The target is the lipopolysaccharide-assembly protein of Candidatus Amoebophilus.

Target sequence: MNKYFYTSIILVALILEGCFMYSFSGSSLSKEAKTFSIQEFQSNVALGPSDLAEQLTQKLRAEIIQKTGLKEVFSNGDIQFEGTITEFKYTPIAPRSSDTGDVSSRDQLSITVQVNYSNAYDKDFEFNKKSFTQTTDIDTSADRIAEEPGMVEDVLKKLIKDIFNASIANW

Starting minibinder: SHEELLEAQRKRIEFLRKREAKTKKPIVRAAVKAAAEILEETGDLEIALSAIDAAIAAFEKAGEKILVAMMEDLKEDLEEEPQ

Predicted complex (target, then binder):
Amino acid sequence: MNKYFYTSIILVALILEGCFMYSFSGSSLSKEAKTFSIQEFQSNVALGPSDLAEQLTQKLRAEIIQKTGLKEVFSNGDIQFEGTITEFKYTPIAPRSSDTGDVSSRDQLSITVQVNYSNAYDKDFEFNKKSFTQTTDIDTSADRIAEEPGMVEDVLKKLIKDIFNASIANW
Amino acid sequence: SHEELLEAQRKRIEFLRKREAKTKKPIVRAAVKAAAEILEETGDLEIALSAIDAAIAAFEKAGEKILVAMMEDLKEDLEEEPQ
């Protein structure tokens, strides 16, 4: 056994002591909030999948259920989400030269969603009209229509992570 | 290469220190701080990840699902290649 093993054990013991104390001091949101509701997200964009807002809504719902154990209600949950997709666009990215001198061209898909979040038990950390933007890149030569579902999936996963971290997890 | 590994570890330490400073929950801050100190002291990502796993196990035993989710997110981000 080496010094790093004992150091790790000591640090883990310190975390466990702190966890016990801080858990009693109200370190978890879940002690009070038990329910959530999501109004179906709206779309303010003409481009992209026709079901983009529905996909976002269902993915956020699944994330909350999986990570919190909160029970969904139709409206007026202890925690509430609503929002609007405000941007879906492709933009060119500056070409990058390869080691062989070749130039590769890429486009970037960007999706922005504006979110309202309320929490009956943590009103200091609510937000209204907070914008979340995420992106993914695609080679300009790729078939954009064929690749778009996978790109959307990737961007929505990143958006859901950002929304959860800013709201319920309150990082 | 060796230099790439050292650069990746430096970026991971910076990531953990940013998360430590950002965190609003004292128990999570303590866990992130411990992981950062372990990585700084040992230079070994696997030992730091083991400390995060221990925190996850403790939070699971305490029934703290949101804290588990936060630490699992931290672990996932720490395992990724630094940008």

All structures and binding effects described here are computational predictions, with no experimental measurement behind them.

## Candidate 1: position 64

Glu64Lys is predicted to bind worse than the starting design and is set aside. Neither side chain at this binder loop position touches the target steadily. The pose shifts, bringing binder Thr42 against target Tyr6 and parting binder Ile27 from target Gly18. The charge reversal may act indirectly.

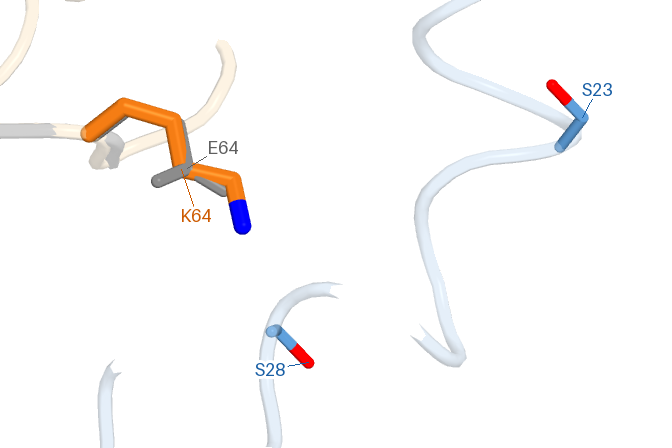
Glu64Lys near target Ser23 and Ser28, with the old side chain gray, the new one orange and target residues blue. These views use one predicted model apiece and draw its polar contacts as dashes; the discussion ignores those that don't recur across predictions.

## Candidate 2: position 22

With Lys22Ile, predicted binding is essentially unchanged, and lysine stays. Both residues pack from the binder's first helix against target Trp171, suggesting that a hydrocarbon surface is enough for this contact.

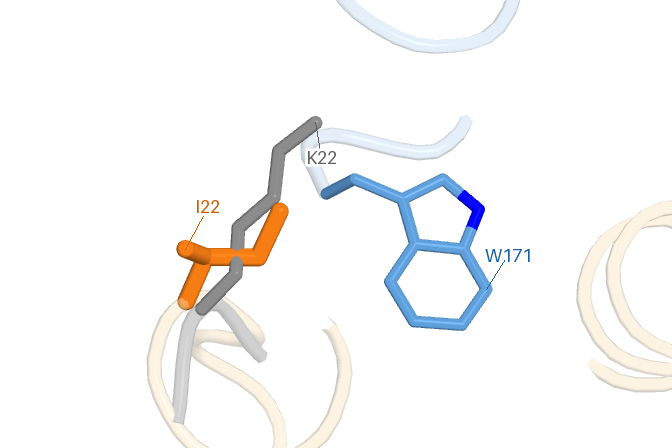
Lys22Ile beside target Trp171.

## Candidate 3: positions 41 and 64

Glu41Ser with Glu64Ile gives a poorer predicted binder, and neither is kept. Binder position 41 loses a marginal contact with target Thr7, while Ile64 gains packing on target Tyr22. Elsewhere, binder Ile66 trades target Thr68 for Phe164, and binder Leu74 leaves target Trp171. Added hydrophobic contact evidently does not guarantee a net gain.

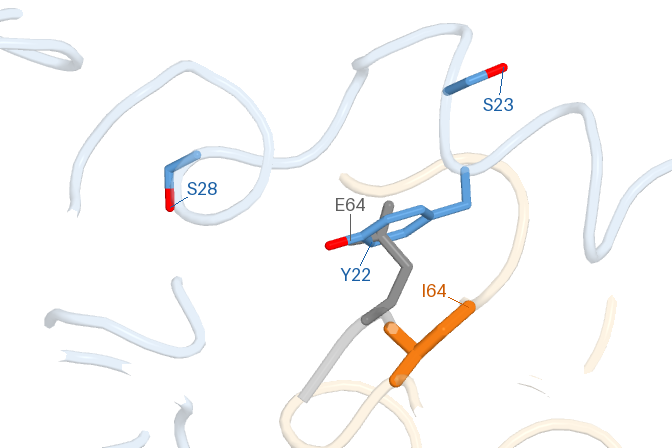
Glu64Ile near target Tyr22, Ser23 and Ser28.

## Candidate 4: positions 60 and 66

Glu60Lys with Ile66Leu is predicted to bind far better, and this becomes the working design. Binder position 60 has no steady target contact before or after. In the binder's fourth helix, Ile66 packed on target Leu29, Thr68 and Ile168; Leu66 packs on Phe164 and Ile168 and forms a backbone-to-backbone hydrogen bond with target Lys67.

The shifted pose also sets binder Ile47 on target Phe5 and binder Glu64 on target Phe24. Binder Lys65 gains a hydrogen bond to the target's Thr68 backbone, while binder Lys25 loses one to Ala169. Leucine branches farther from the backbone than isoleucine and may fit this hydrophobic patch better, but neither mutation is tested alone.

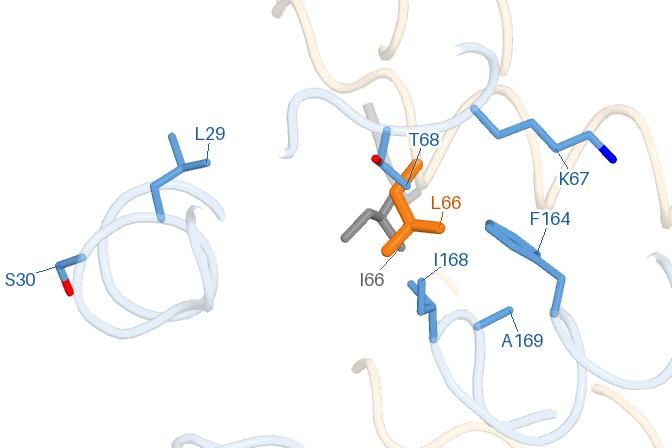
Ile66Leu among target Leu29, Lys67, Thr68, Phe164 and Ile168.

## Candidate 5: position 64

Glu64Asp leaves predicted binding about level and is not adopted. The shorter side chain no longer reaches target Phe24. As the pose shifts, binder Ile47 leaves target Phe5 and binder Met71 meets target Trp171. The two lost contacts appear dispensable, or at least replaceable.

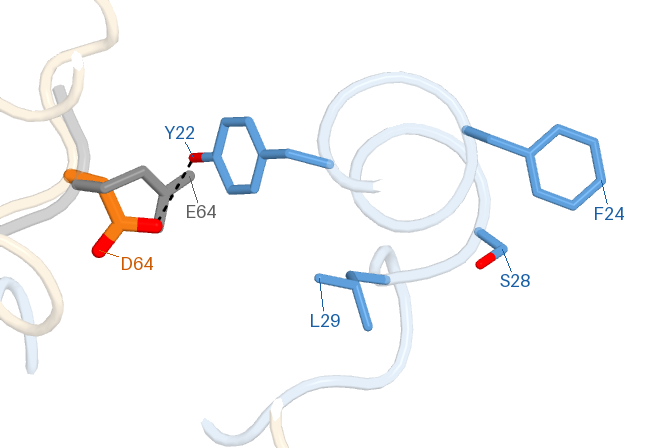
Glu64Asp near target Tyr22 and Phe24.

## Candidate 6: positions 42 and 67

Thr42Glu with Leu67Gly is far inferior by the score, and both are dropped. Neither binder position contacts the target steadily, before or after, yet binder Val28, Ile47 and Glu64 lose their packing on target Trp171, Phe5 and Phe24, respectively. Glycine could weaken the fourth helix, though the glutamate may also contribute.

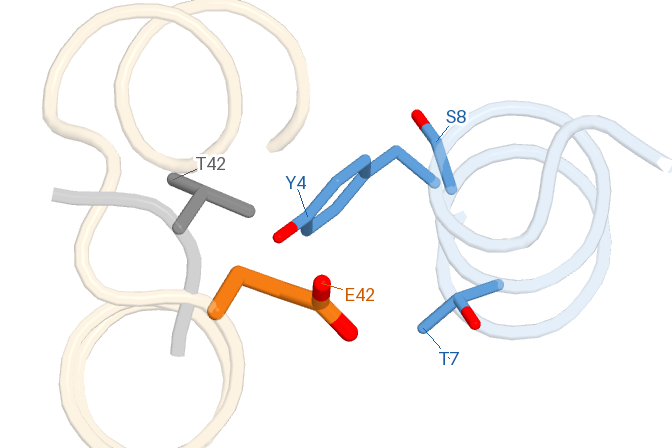
Thr42Glu near target Tyr4, Thr7 and Ser8.

## Candidate 7: positions 22 and 25

Lys22Val with Lys25Gln sharply reduces predicted binding, so the working design stands. Binder Val22 only grazes target Trp171, where lysine packed. Binder Gln25 gains packing on target Ser27 and a hydrogen bond to the Ala169 backbone, but the pose shifts and binder Leu74 also leaves Trp171. Poorer coverage of the tryptophan is one possible cause.

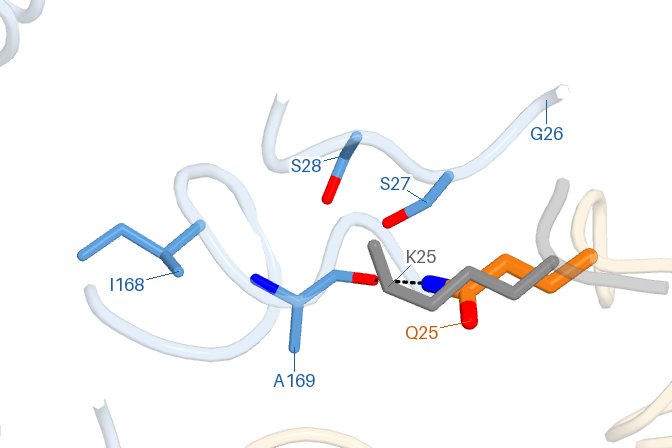
Lys25Gln near target Ser27, Ile168 and Ala169.

## Candidate 8: positions 22 and 73

Lys22Gln with Asp73Thr makes a much poorer predicted binder and is discarded. Binder Gln22 has no steady hold on target Trp171, and the short, neutral Thr73 cannot keep aspartate's salt bridge to target Lys161. Binder Lys65 and Leu66 also lose their hydrogen bonds to the target backbone. Either mutation could be responsible.

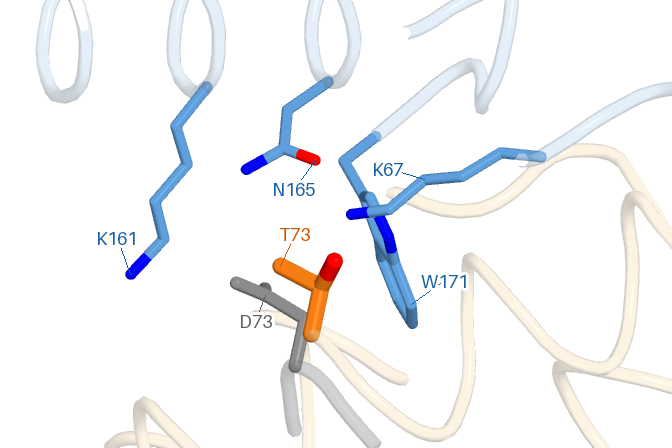
Asp73Thr near target Lys67, Lys161 and Asn165.

## Candidate 9: positions 51 and 66

Ala51Ser with Leu66Gln is predicted to bind far worse and is not retained. No reliable pose emerges. Binder Ala51 had only brushed target Val12, whereas Leu66 packed on target Phe164 and Ile168. A polar amide in that hydrophobic patch is the likelier culprit, although the pair does not isolate it.

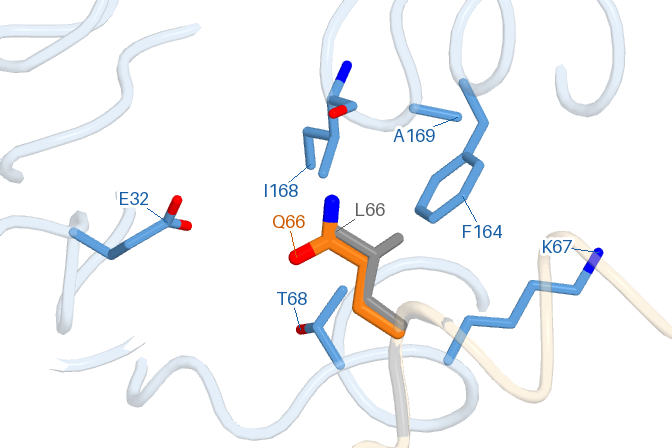
Leu66Gln laid onto the earlier design's pose, near target Lys67, Phe164 and Ile168.

## Candidate 10: position 19

Arg19Lys is far inferior by the score, and arginine remains. Lysine in the binder's first helix still packs on target Trp171, but the pose shifts and binder Ile47 leaves target Phe5. These contacts do not explain so large a drop. Arginine's flat guanidinium group may suit the indole ring in a way that charge alone cannot.

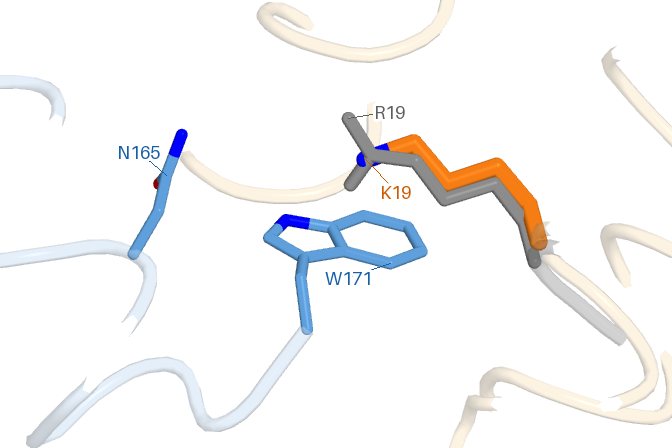
Arg19Lys near target Asn165 and Trp171.

## Candidate 11: positions 19 and 24

With Arg19His and Lys24Tyr, predicted binding is greatly reduced, and neither is carried forward. Binder His19 still packs on target Trp171. Binder Tyr24 gives up lysine's packing on target Phe125 and merely skims Asn170, while the pose shifts off target Phe5 and Phe24. The result fits a preference for Arg19, though tyrosine may share the blame.

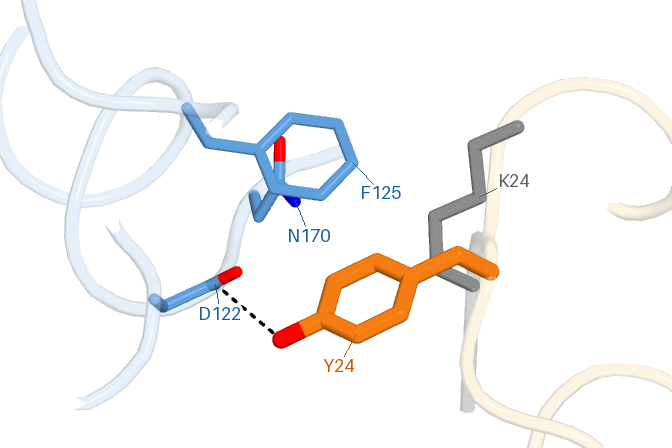
Lys24Tyr near target Asp122, Phe125 and Asn170.

## Candidate 12: position 25

Lys25Arg is predicted to bind better and joins the working design. Lysine in this binder loop had only slight contact with target Ile168 and Ala169; arginine hydrogen-bonds to the backbone of both. Its several donors plausibly suit the exposed carbonyls where the target helix ends. Binder Arg19 also gains a hydrogen bond to the target's Trp171 backbone, and binder Lys22 gains one to target Asn170.

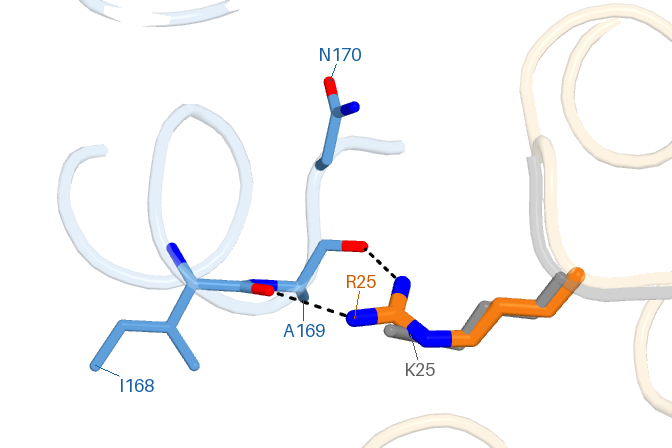
Lys25Arg beside target Ile168, Ala169 and Asn170.

## Candidate 13: position 66

Leu66Asp yields a far poorer predicted binder, so leucine is kept. The model finds no dependable pose. Placing a carboxylate where binder Leu66 meets target Phe164 and Ile168 would probably cost both hydrophobic packing and the charge's hydration.

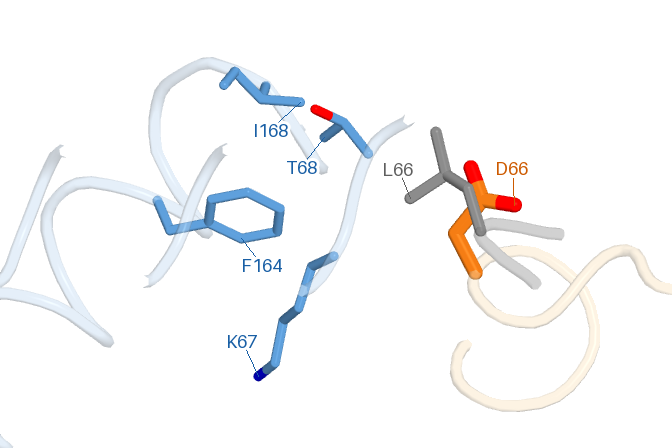
Leu66Asp near target Lys67, Phe164 and Ile168.

## Candidate 14: position 66

Leu66His is predicted to bind much worse and is set aside. Again the pose is uncertain. Histidine offers bulk, but its flat, polar ring seems a poor substitute for leucine against target Phe164 and Ile168. Together with glutamine and aspartate, it points to a need for an aliphatic side chain here.

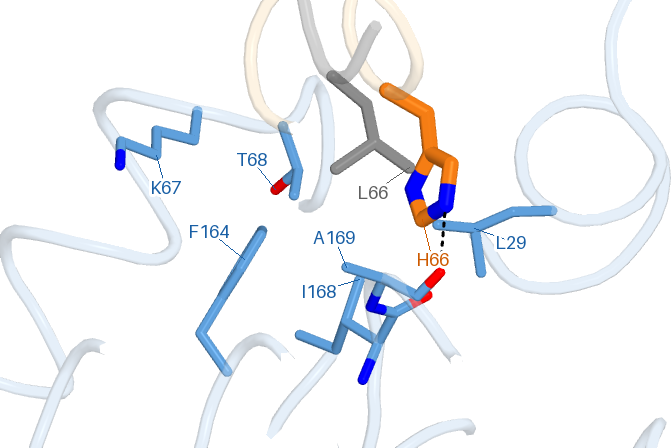
Leu66His near target Leu29, Lys67, Phe164 and Ile168.

## Candidate 15: position 22

Lys22Arg is inferior by the score and is not adopted. Arginine still packs on target Trp171 but lacks lysine's hydrogen bond to target Asn170, and binder Glu64 leaves target Phe24. Isoleucine was tolerated before that bond appeared, so the bond may matter only in the present arrangement.

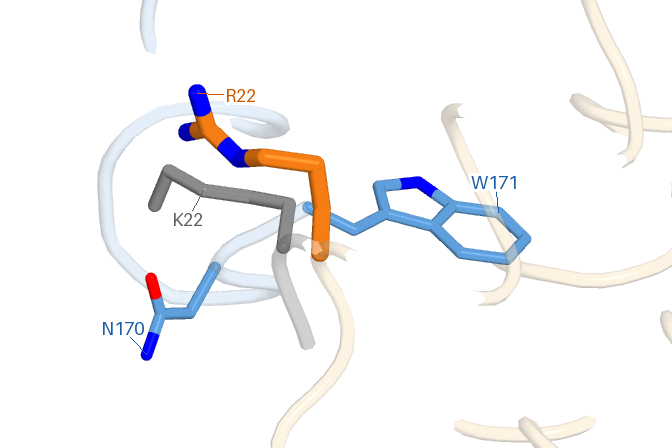
Lys22Arg beside target Asn170 and Trp171.

## Candidate 16: position 27

With Ile27Val, predicted binding is about the same, and isoleucine stays. This residue in the binder's second helix exchanges packing on target Phe20 for Ser23. Binder Ala58 and Ala62 gain contacts with target Phe20 and Phe24, respectively, perhaps compensating.

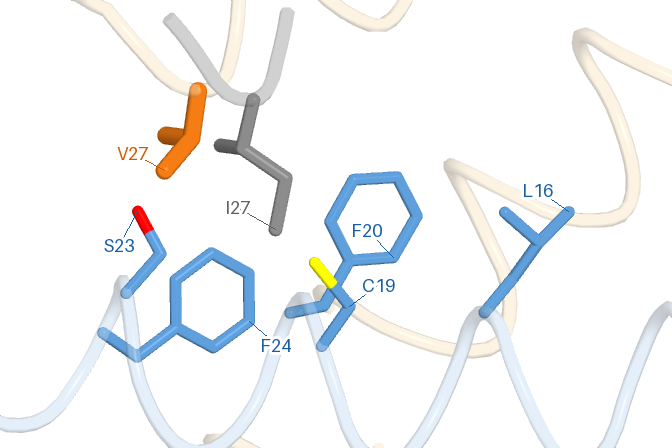
Ile27Val near target Phe20, Ser23 and Phe24.

## What the target favors

The best design is candidate 12, carrying Lys25Arg, Glu60Lys and Ile66Leu. It is predicted to bind far better than the starting design, with a confidently modelled interface.

Final sequence: SHEELLEAQRKRIEFLRKREAKTKRPIVRAAVKAAAEILEETGDLEIALSAIDAAIAAFKKAGEKLLVAMMEDLKEDLEEEPQ

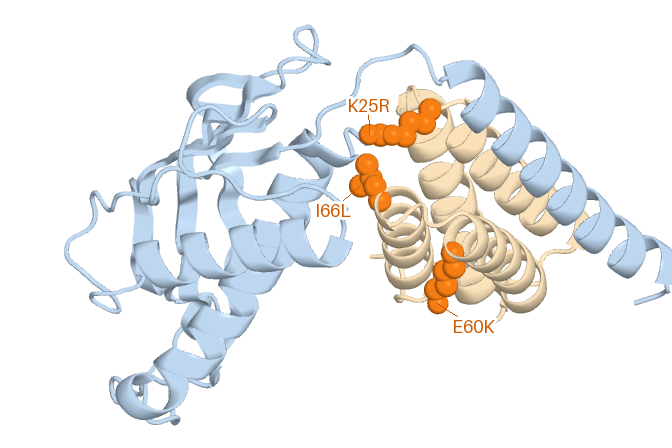
The final complex, with the target pale blue, the binder pale orange and side chains that differ from the start as orange spheres.

The predictions favor an aliphatic residue at binder position 66, with leucine packing on target Phe164 and Ile168, and nearby hydrogen bonds to the target backbone. They favor surrounding target Trp171 with binder Arg19, Lys22 and the hydrophobic Val28, Val32, Met70 and Leu74. Arginine is preferred to lysine at binder positions 19 and 25, but lysine to arginine at 22.

Binder Asp73 and Asp77 supply acidic partners for target Lys161, though neither is tested alone. Further packing comes from binder Ile38, Thr42 and Ile47 on target Phe5, and from Ile27, Phe59, Ala62 and Glu64 on target Phe20. Positions 27 and 64 tolerate modest shortening.

The predictions argue against polar or charged residues at binder position 66 and against assuming that lysine and arginine are interchangeable. Less certainly, they disfavor uncovering target Trp171, losing the salt bridge from binder Asp73, or putting glycine into the binder's fourth helix.